The starting design was an antibody Fv set against a DUF4183 domain-containing protein from Lysinibacillus.

Target: MSIINHQSNLSKPFLSIPELNKNEQTLFKIPKKATIFEYYSVSDGYKKIFTNNDSLSGYGEQKIQDTENVSLYNLFINGVLQPSATYKIEDEKLILTTDDVPIKGSPIILQMILI

Starting Fv: VH: EVQLQESGPSLVKPSQTLSLTCSVTGDPIAIYRWSWIRKFPGNKLEYMGYILDNGSTNYHPSLKSRISITRDTSKNQYYLQLNSVTTEDTATYYCASNDLFVWGAGTTVTVSS VL: DIVLTQSPATLSVTPGDSVSLSCRASQSVDNFLHWYQQKSHESPRLLIKYASSLQSGIPSRFSGSGSGTDFTLSINSVETEDFGMYFCQQLFDDPWTFGGGTKLEIK

Predicted starting complex, target first:
Amino acid sequence: MSIINHQSNLSKPFLSIPELNKNEQTLFKIPKKATIFEYYSVSDGYKKIFTNNDSLSGYGEQKIQDTENVSLYNLFINGVLQPSATYKIEDEKLILTTDDVPIKGSPIILQMILI
Amino acid sequence: EVQLQESGPSLVKPSQTLSLTCSVTGDPIAIYRWSWIRKFPGNKLEYMGYILDNGSTNYHPSLKSRISITRDTSKNQYYLQLNSVTTEDTATYYCASNDLFVWGAGTTVTVSS
Amino acid sequence: DIVLTQSPATLSVTPGDSVSLSCRASQSVDNFLHWYQQKSHESPRLLIKYASSLQSGIPSRFSGSGSGTDFTLSINSVETEDFGMYFCQQLFDDPWTFGGGTKLEIK
């Protein structure tokens, strides 16, 4: 009767459960919470380029984030959501591309949604 | 980082034209608003005028008849021209960005015969 | 023109004191008022934008308050590097104007 070696089965379990990693995350479609950052400024009636120097403090300092880190932008001018074709984000600048300038005193809110 | 530097004469004779240049580095000037500001002896500051991103200008009413602000986007420079100067135009002249809150170092101009 | 009246003209303090600088506008400028610091032989430096928003890189001992016609710049625990000129500036209406300044000096 041949001897069957089972000593490899007596050592630490070969089948340890690995910690979840990036590959396993892609196999399970886990819902992600959105993180929202908001940049606040105000129109002076002339400005079409808004930078982080225009940021208003009051609810924490918020920076304009470039497209590589942001899933979705929403721009509100005086509470009105702007079509994405009317602005662009480049080099941490909010650039209004329409001919019109927001009326002086209009709140400028850039919402940046990260998923 | 955006930087501004004024250049031009430090001495101008009465009735002549004062001409200053602001050289801008860091960003194209065509996308911002740019101004000229002067500081008189005695620490009084005056906004002289500004040029908008579309090239149009706005001047202080007391200077409107003799001031001109222009730009050259290919050189990334903008300019002040103040005609018919008097000794009351003696001041330190600054260029500045209205959008970036950045000022040049300033250049002192004396109007004297 | 909108006239900005700053008071006092000169304020003499000892380092560690807390101070308030006043800027009064001849008509409402809403919150379109900035505060600048200018030390000898330097260009102006922005401290506070839109009445109360602290500029990035400015120490938190600086704060601004007010709206409409009455504005205050406050400095908690003045440090030796804080001595110099302070100007308010309005951008509510053309022409944009500055106040006459307050000199903060060592007592």
């Amino acid at each position: 009767m041949s001897i069957i070696n089972h000593q490899s089965n007596l050592s630490k379990p070969f089948l340890s459960i690995p910690e979840l990693n990036k590959n396993e995350q892609t196999l399970f479609k886990i819902p992600k919470k959105a993180t929202i950052f908001e940049y606040y400024s105000v129109s002076d009636g002339y400005k079409k380029i808004f930078t982080n120097n225009d940021s208003l403090s009051g609810y924490g300092e918020q920076k304009i984030q470039d497209t590589e880190n942001v899933s979705l932008y929403n721009l509100f001018i005086n509470g009105v959501l702007q079509p994405s074709a009317t602005y662009k984000i480049e080099d941490e600048k909010l650039i209004l591309t329409t001919d019109d300038v927001p009326i002086k005193g209009s709140p400028i809110i850039l919402q940046m949604i990260l998923i | 980082e955006v930087q501004l530097q004024e250049s031009g004469p430090s001495l101008v004779k009465p009735s002549q034209t004062l001409s200053l240049t602001c050289s801008v580095t860091g960003d194209p000037i065509a996308i911002y608003r740019w101004s000229w500001i002067r500081k008189f002896p005695g620490n009084k500051l005056e906004y002289m005028g500004y040029i908008l991103d579309n090239g149009s200008t706005n001047y202080h009413p007391s200077l409107k008849s003799r001031i001109s602000i222009t730009r050259d986007t290919s050189k990334n420079q903008y300019y002040l021209q103040l005609n018919s100067v008097t000794t009351e135009d003696t001041a330190t002249y600054y260029c500045a960005s209205n959008d970036l809150f950045v000022w040049g170092a300033g250049t002192t101009v004396t109007v004297s015969s | 023109d909108i006239v900005l009246t700053q008071s006092p003209a000169t304020l003499s303090v000892t380092p560690g004191d807390s101070v308030s600088l006043s800027c009064r506008a001849s008509q409402s400028v809403d919150n379109f008022l900035h505060w600048y610091q200018q030390k000898s032989h330097e260009s102006p430096r922005l401290l506070i934008k839109y009445a109360s928003s602290l500029q990035s890189g400015i120490p938190s001992r600086f704060s601004g308050s007010g709206s409409g016609t009455d504005f205050t710049l406050s400095i908690n625990s003045v440090e030796t590097e804080d001595f110099g000129m302070y100007f308010c500036q309005q951008l509510f209406d053309d022409p944009w104007t500055f106040g006459g300044g307050t000199k903060l000096e060592i007592k």

Numbering runs sequentially along each chain, without an antibody scheme. All structures and binding effects here were computed, and none was measured.

The heavy chain sat against target D44, Y46, K47, I49, T51, N53 and K93. The light chain's CDR-L2 lay along target V42, L56 and S57, while CDR-L1 and CDR-L3 met around target K104.

## Mutant 1

Heavy-chain R33E and D99I came with light-chain F32I. R33 had formed a salt bridge with target D44, and D99 with target K47, while F32 rested on target S43, D44, K104 and G105. On this prediction, the mutations would weaken binding. No reliable pose emerged. Losing the charge pairs may have mattered, but the effects could not be separated.

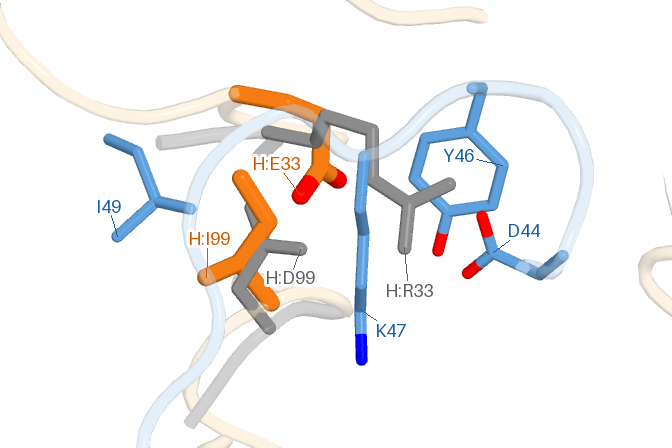
Heavy-chain R33E and D99I near target D44, Y46 and K47, with old side chains gray, new ones orange and target residues blue. These views use one predicted model apiece and draw its polar contacts as dashes; only those that persist from model to model count as bonds in the text.

## Mutant 2

Light-chain K49Y replaced a framework lysine that hydrogen-bonded to the backbone of target N53 and S55. The computed result was weaker binding, with the placement uncertain. A rigid tyrosine probably could not reach those backbone groups as the flexible lysine had.

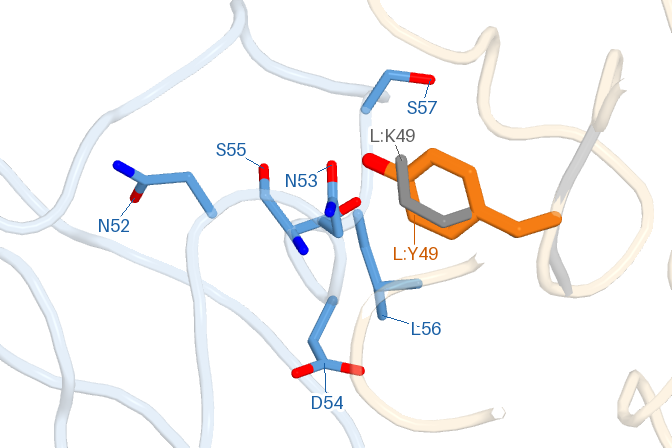
Light-chain K49Y, overlaid on the earlier pose, near target N53 and S55.

## Mutant 3

Light-chain Y50V changed a CDR-L2 ring lying against target V42 and L56. The predicted outcome was a decline in binding, and the pose was unresolved. Valine is hydrophobic too, but was likely too short to cover this patch.

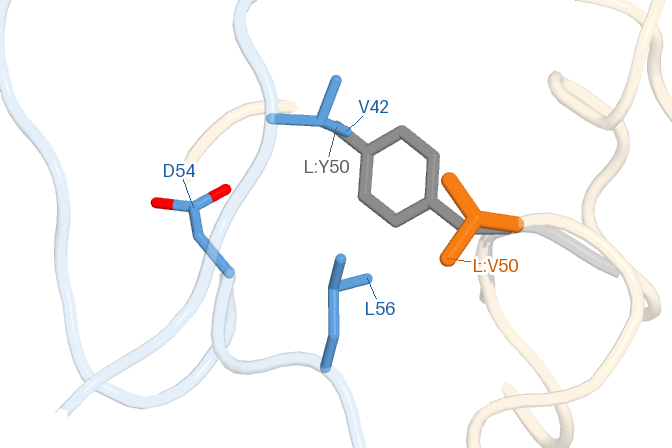
Light-chain Y50V, overlaid on the earlier pose, near target V42 and L56.

## Mutant 4

Heavy-chain D53Y joined light-chain F32Y and S53D. D53 had no lasting contact, F32 lay between target D44 and K104, and S53 touched target L56 and hydrogen-bonded to target S57. As modelled, the set would bind less well. No dependable pose was found. Aspartate may have fitted poorly in place of the serine's hydroxyl, though either tyrosine could have contributed.

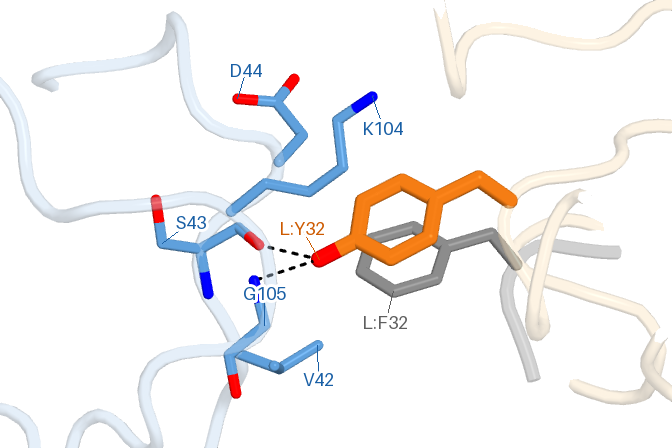
Light-chain F32Y near target D44, K104 and G105.

## Mutant 5

Heavy-chain I31V and Y32V altered CDR-H1 residues touching target I49 and K93, respectively. Binding was computed to be weaker, without a clear docking position. Both side chains shrank, possibly leaving gaps, but neither was tested alone.

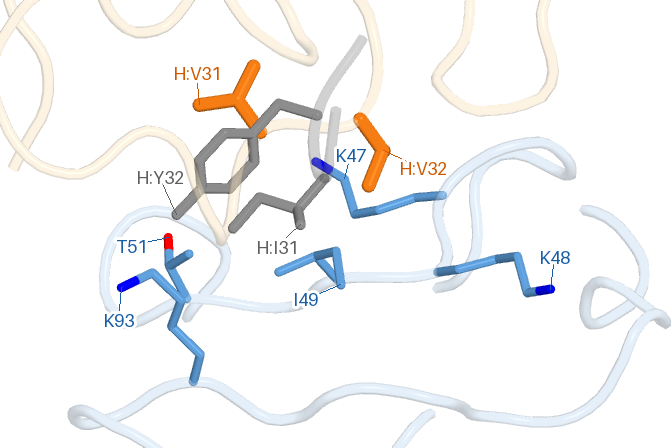
Heavy-chain I31V and Y32V, overlaid on the earlier pose, near target I49 and K93.

## Mutant 6

Heavy-chain D27G and R33G accompanied light-chain S52G. D27 had paired with target K93 and R33 with target D44, while S52 only grazed target S57. A decline in binding was predicted, and the Fv could not be placed reliably. The glycines removed charged partners and may also have loosened the loops.

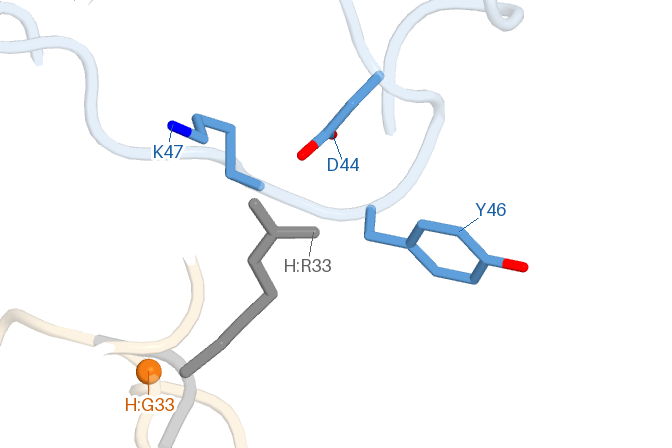
Heavy-chain R33G near target D44, Y46 and K47.

## Mutant 7

Light-chain Y50E put an acid in place of the ring on target V42 and L56. On this prediction, binding would weaken. The pose was uncertain, but burying a carboxylate against nonpolar side chains would likely be costly.

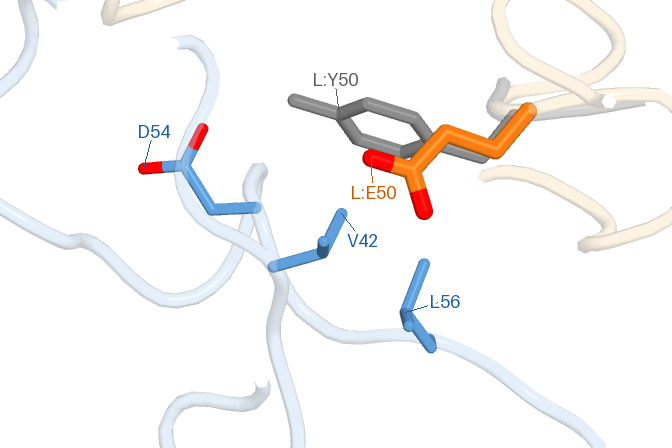
Light-chain Y50E, overlaid on the earlier pose, near target V42, D54 and L56.

## Mutant 8

Heavy-chain D99S and light-chain F32L changed the CDR-H3 partner of target K47 and the ring between target D44 and K104. The calculation gave weaker binding and no settled pose. The missing charge, the missing flat surface or both could have been responsible.

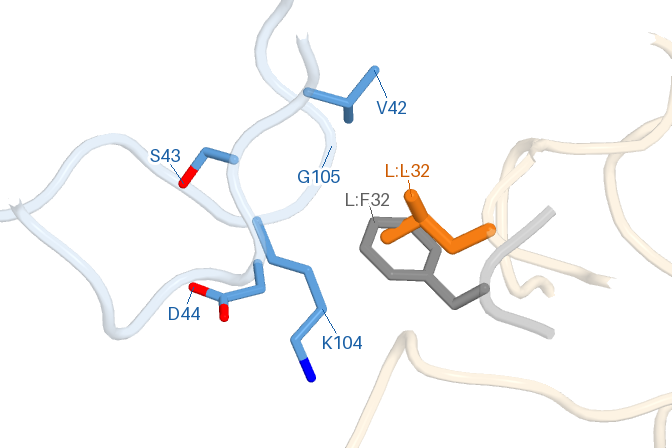
Light-chain F32L near target S43, D44 and K104.

## Mutant 9

Light-chain Y50S came with light-chain F92M. Y50 had covered target V42 and L56, while F92 leaned on target K104 and bonded to it through the backbone. The expected outcome was poorer binding, with no trustworthy pose. Serine, like valine and glutamate, probably could not replace the ring at 50, although methionine's part was unknown.

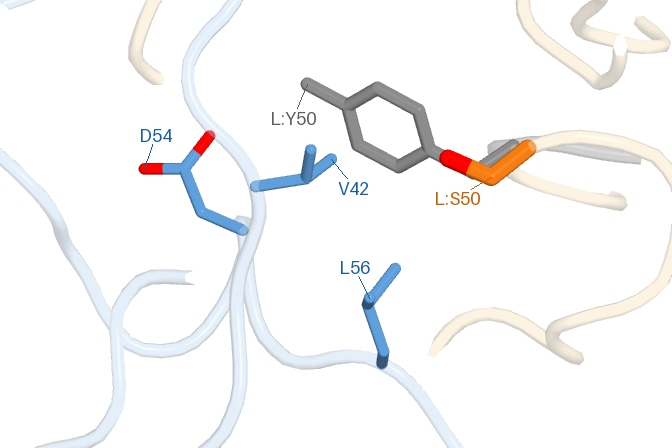
Light-chain Y50S, overlaid on the earlier pose, near target V42 and L56.

## Mutant 10

Light-chain S53P replaced the serine that hydrogen-bonded to both the side chain and backbone of target S57. This was predicted to weaken binding, and the placement was unclear. Proline lacks both a hydroxyl and a backbone NH, so it probably could not sustain those bonds.

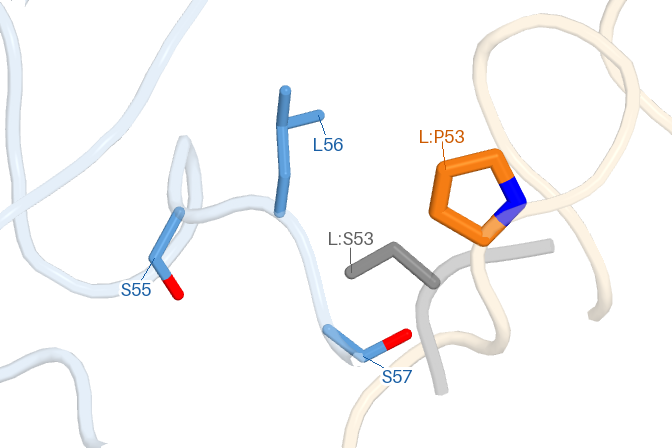
Light-chain S53P near target S55, L56 and S57.

## Mutant 11

Heavy-chain R33N and D99R joined light-chain S53N, changing partners of target D44, K47 and S57, respectively. Computed binding was weaker, and no convincing pose appeared. Arginine at 99 may have repelled target K47, but the other mutations also disturbed polar contacts.

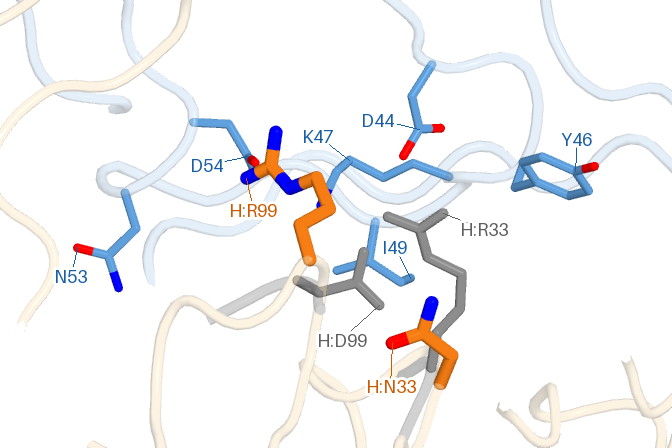
Heavy-chain R33N and D99R, overlaid on the earlier pose, near target D44 and K47.

## Mutant 12

Light-chain F92Q replaced the CDR-L3 ring lying on target K104. The predicted outcome was improved binding, and this mutant replaced the starting design as the current lead.

Q92 lost the side-chain packing but kept the backbone hydrogen bond to K104. Light-chain L91 gained another to that lysine, while light-chain F32 lost touch with target G105. Removing the ring may have let the loop backbone meet K104 more favorably.

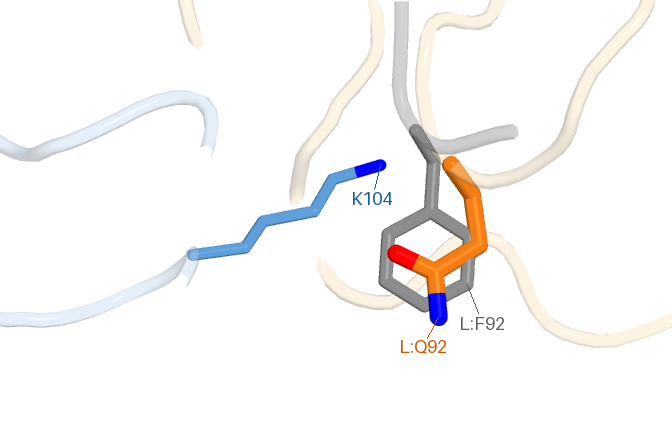
Light-chain F92Q beside target K104.

## Mutant 13

Heavy-chain D99N came with light-chain S52A and D94L. In the current lead, D99 held target K47 through a salt bridge, a backbone hydrogen bond and packing, while lying near the like-charged target D44. S52 and D94 only brushed target S57 and Y46, respectively.

On this prediction, binding would be far weaker. No reliable pose remained. Neutralizing D99 was a plausible cause, given its closer involvement, but it was not isolated.

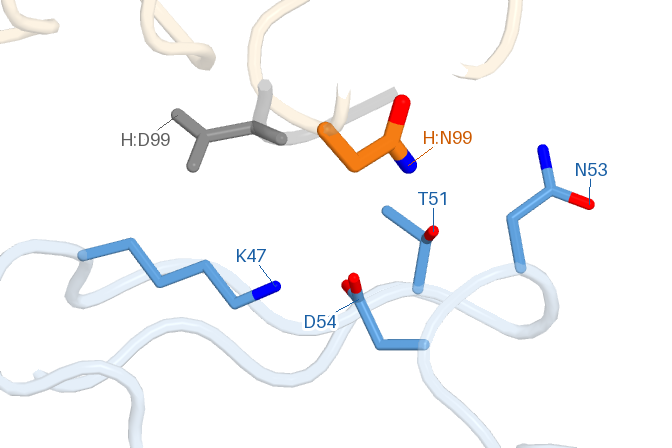
Heavy-chain D99N near target K47, N53 and D54.

## Mutant 14

Heavy-chain D27E and light-chain F32W changed the acid paired with target K93 and the ring now resting on target K104. Binding was computed to be tighter, and both mutations entered the current lead.

E27 kept the salt bridge, while W32 spread across target D44, K104 and G105. Heavy-chain I31 lost contact with target K93, and light-chain S53 with target L56. The larger indole may have filled the site better, though the longer acid could share the credit.

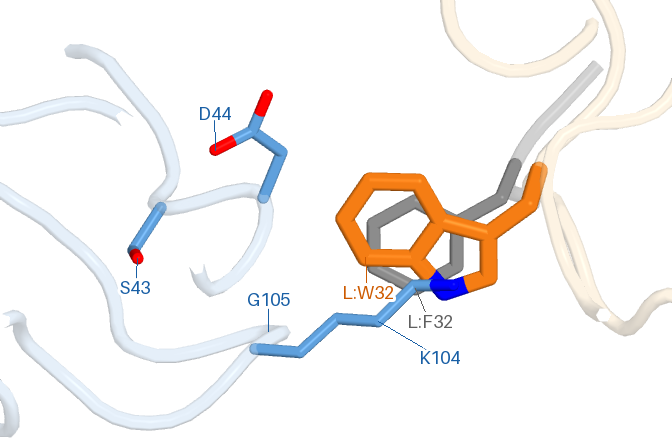
Light-chain F32W near target D44, K104 and G105.

## Mutant 15

Heavy-chain I31V and W34I accompanied light-chain L54W. I31 had touched target I49, W34 had no steady contact, and L54 hydrogen-bonded through its backbone to target S57. The modelled outcome was improved binding, so all three were carried into the current lead.

W54 kept that bond and added packing against S57, while V31 and I34 made no lasting contact. Heavy-chain Y32 gained a hydrogen bond to target D44 and rested on D44 and Y46. Heavy-chain R33 lost its salt bridge to D44, and heavy-chain D99 lost its packing and backbone bond with target K47. The gain could have come from the tryptophan or from this heavy-chain rearrangement.

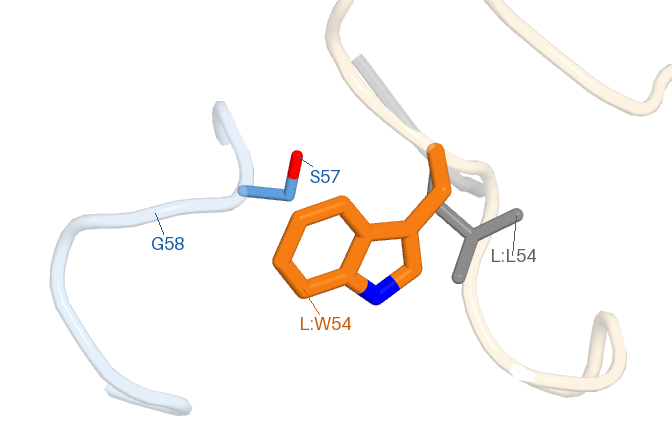
Light-chain L54W beside target S57 and G58.

## Mutant 16

Heavy-chain A30T joined light-chain W54I and L91N. A30 had skimmed target T51, W54 lay on target S57, and L91 bonded through its backbone to target K104. On this prediction, binding would be about the same, so the current lead stayed.

T30 packed against target T51 and K93. I54 and N91 kept the backbone bonds, but I54 lost the packing on S57. Heavy-chain F101 left target N53, and heavy-chain D99 shifted from target D44 toward another acid, D54. Gains and losses may have cancelled.

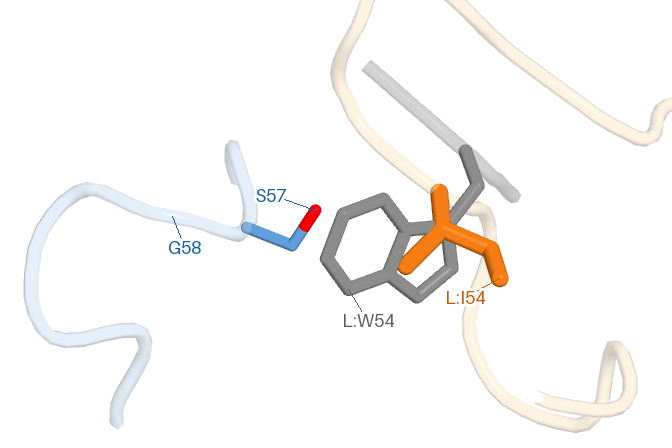
Light-chain W54I beside target S57 and G58.

## What the predictions favored

The best design was mutant 15, carrying heavy-chain D27E, I31V and W34I with light-chain F32W, L54W and F92Q. Its predicted binding was far better than the start's, with moderate confidence in the interface.

Final Fv: VH: EVQLQESGPSLVKPSQTLSLTCSVTGEPIAVYRISWIRKFPGNKLEYMGYILDNGSTNYHPSLKSRISITRDTSKNQYYLQLNSVTTEDTATYYCASNDLFVWGAGTTVTVSS VL: DIVLTQSPATLSVTPGDSVSLSCRASQSVDNWLHWYQQKSHESPRLLIKYASSWQSGIPSRFSGSGSGTDFTLSINSVETEDFGMYFCQQLQDDPWTFGGGTKLEIK

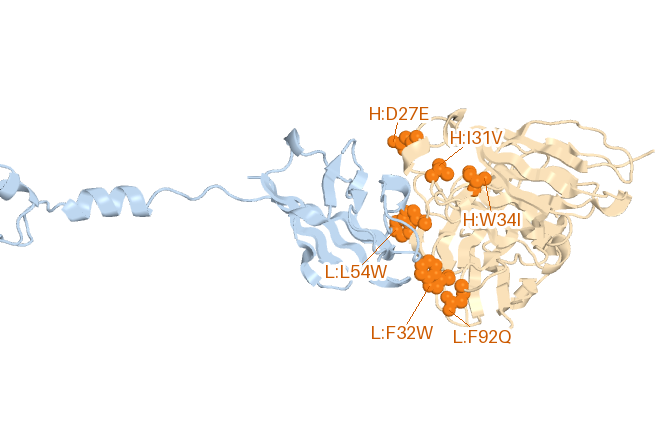
The final complex, with the target pale blue, the binder pale orange and the changed side chains as orange spheres.

The clearest preferences lay in the light chain: lysine at 49 for the backbone of target N53 and S55, tyrosine at 50 over target V42 and L56, and serine at 53 for target S57. Glutamine was favored over phenylalanine at 92, with the backbone at 91 and 92 holding target K104. Tryptophans at 32 and 54 suited the best design, though neither was tested alone.

In the heavy chain, the predictions tentatively favored an acid at 27 for target K93, tyrosine at 32 against target D44, Y46 and K47, and phenylalanine at 101 on target N53. Every mutant changing heavy-chain R33 or D99 fared worse, but each carried other mutations, and the final interface lacked both original salt bridges.

The changes to avoid, on these predictions, were tyrosine at light-chain 49, small or acidic residues at light-chain 50, and proline at light-chain 53.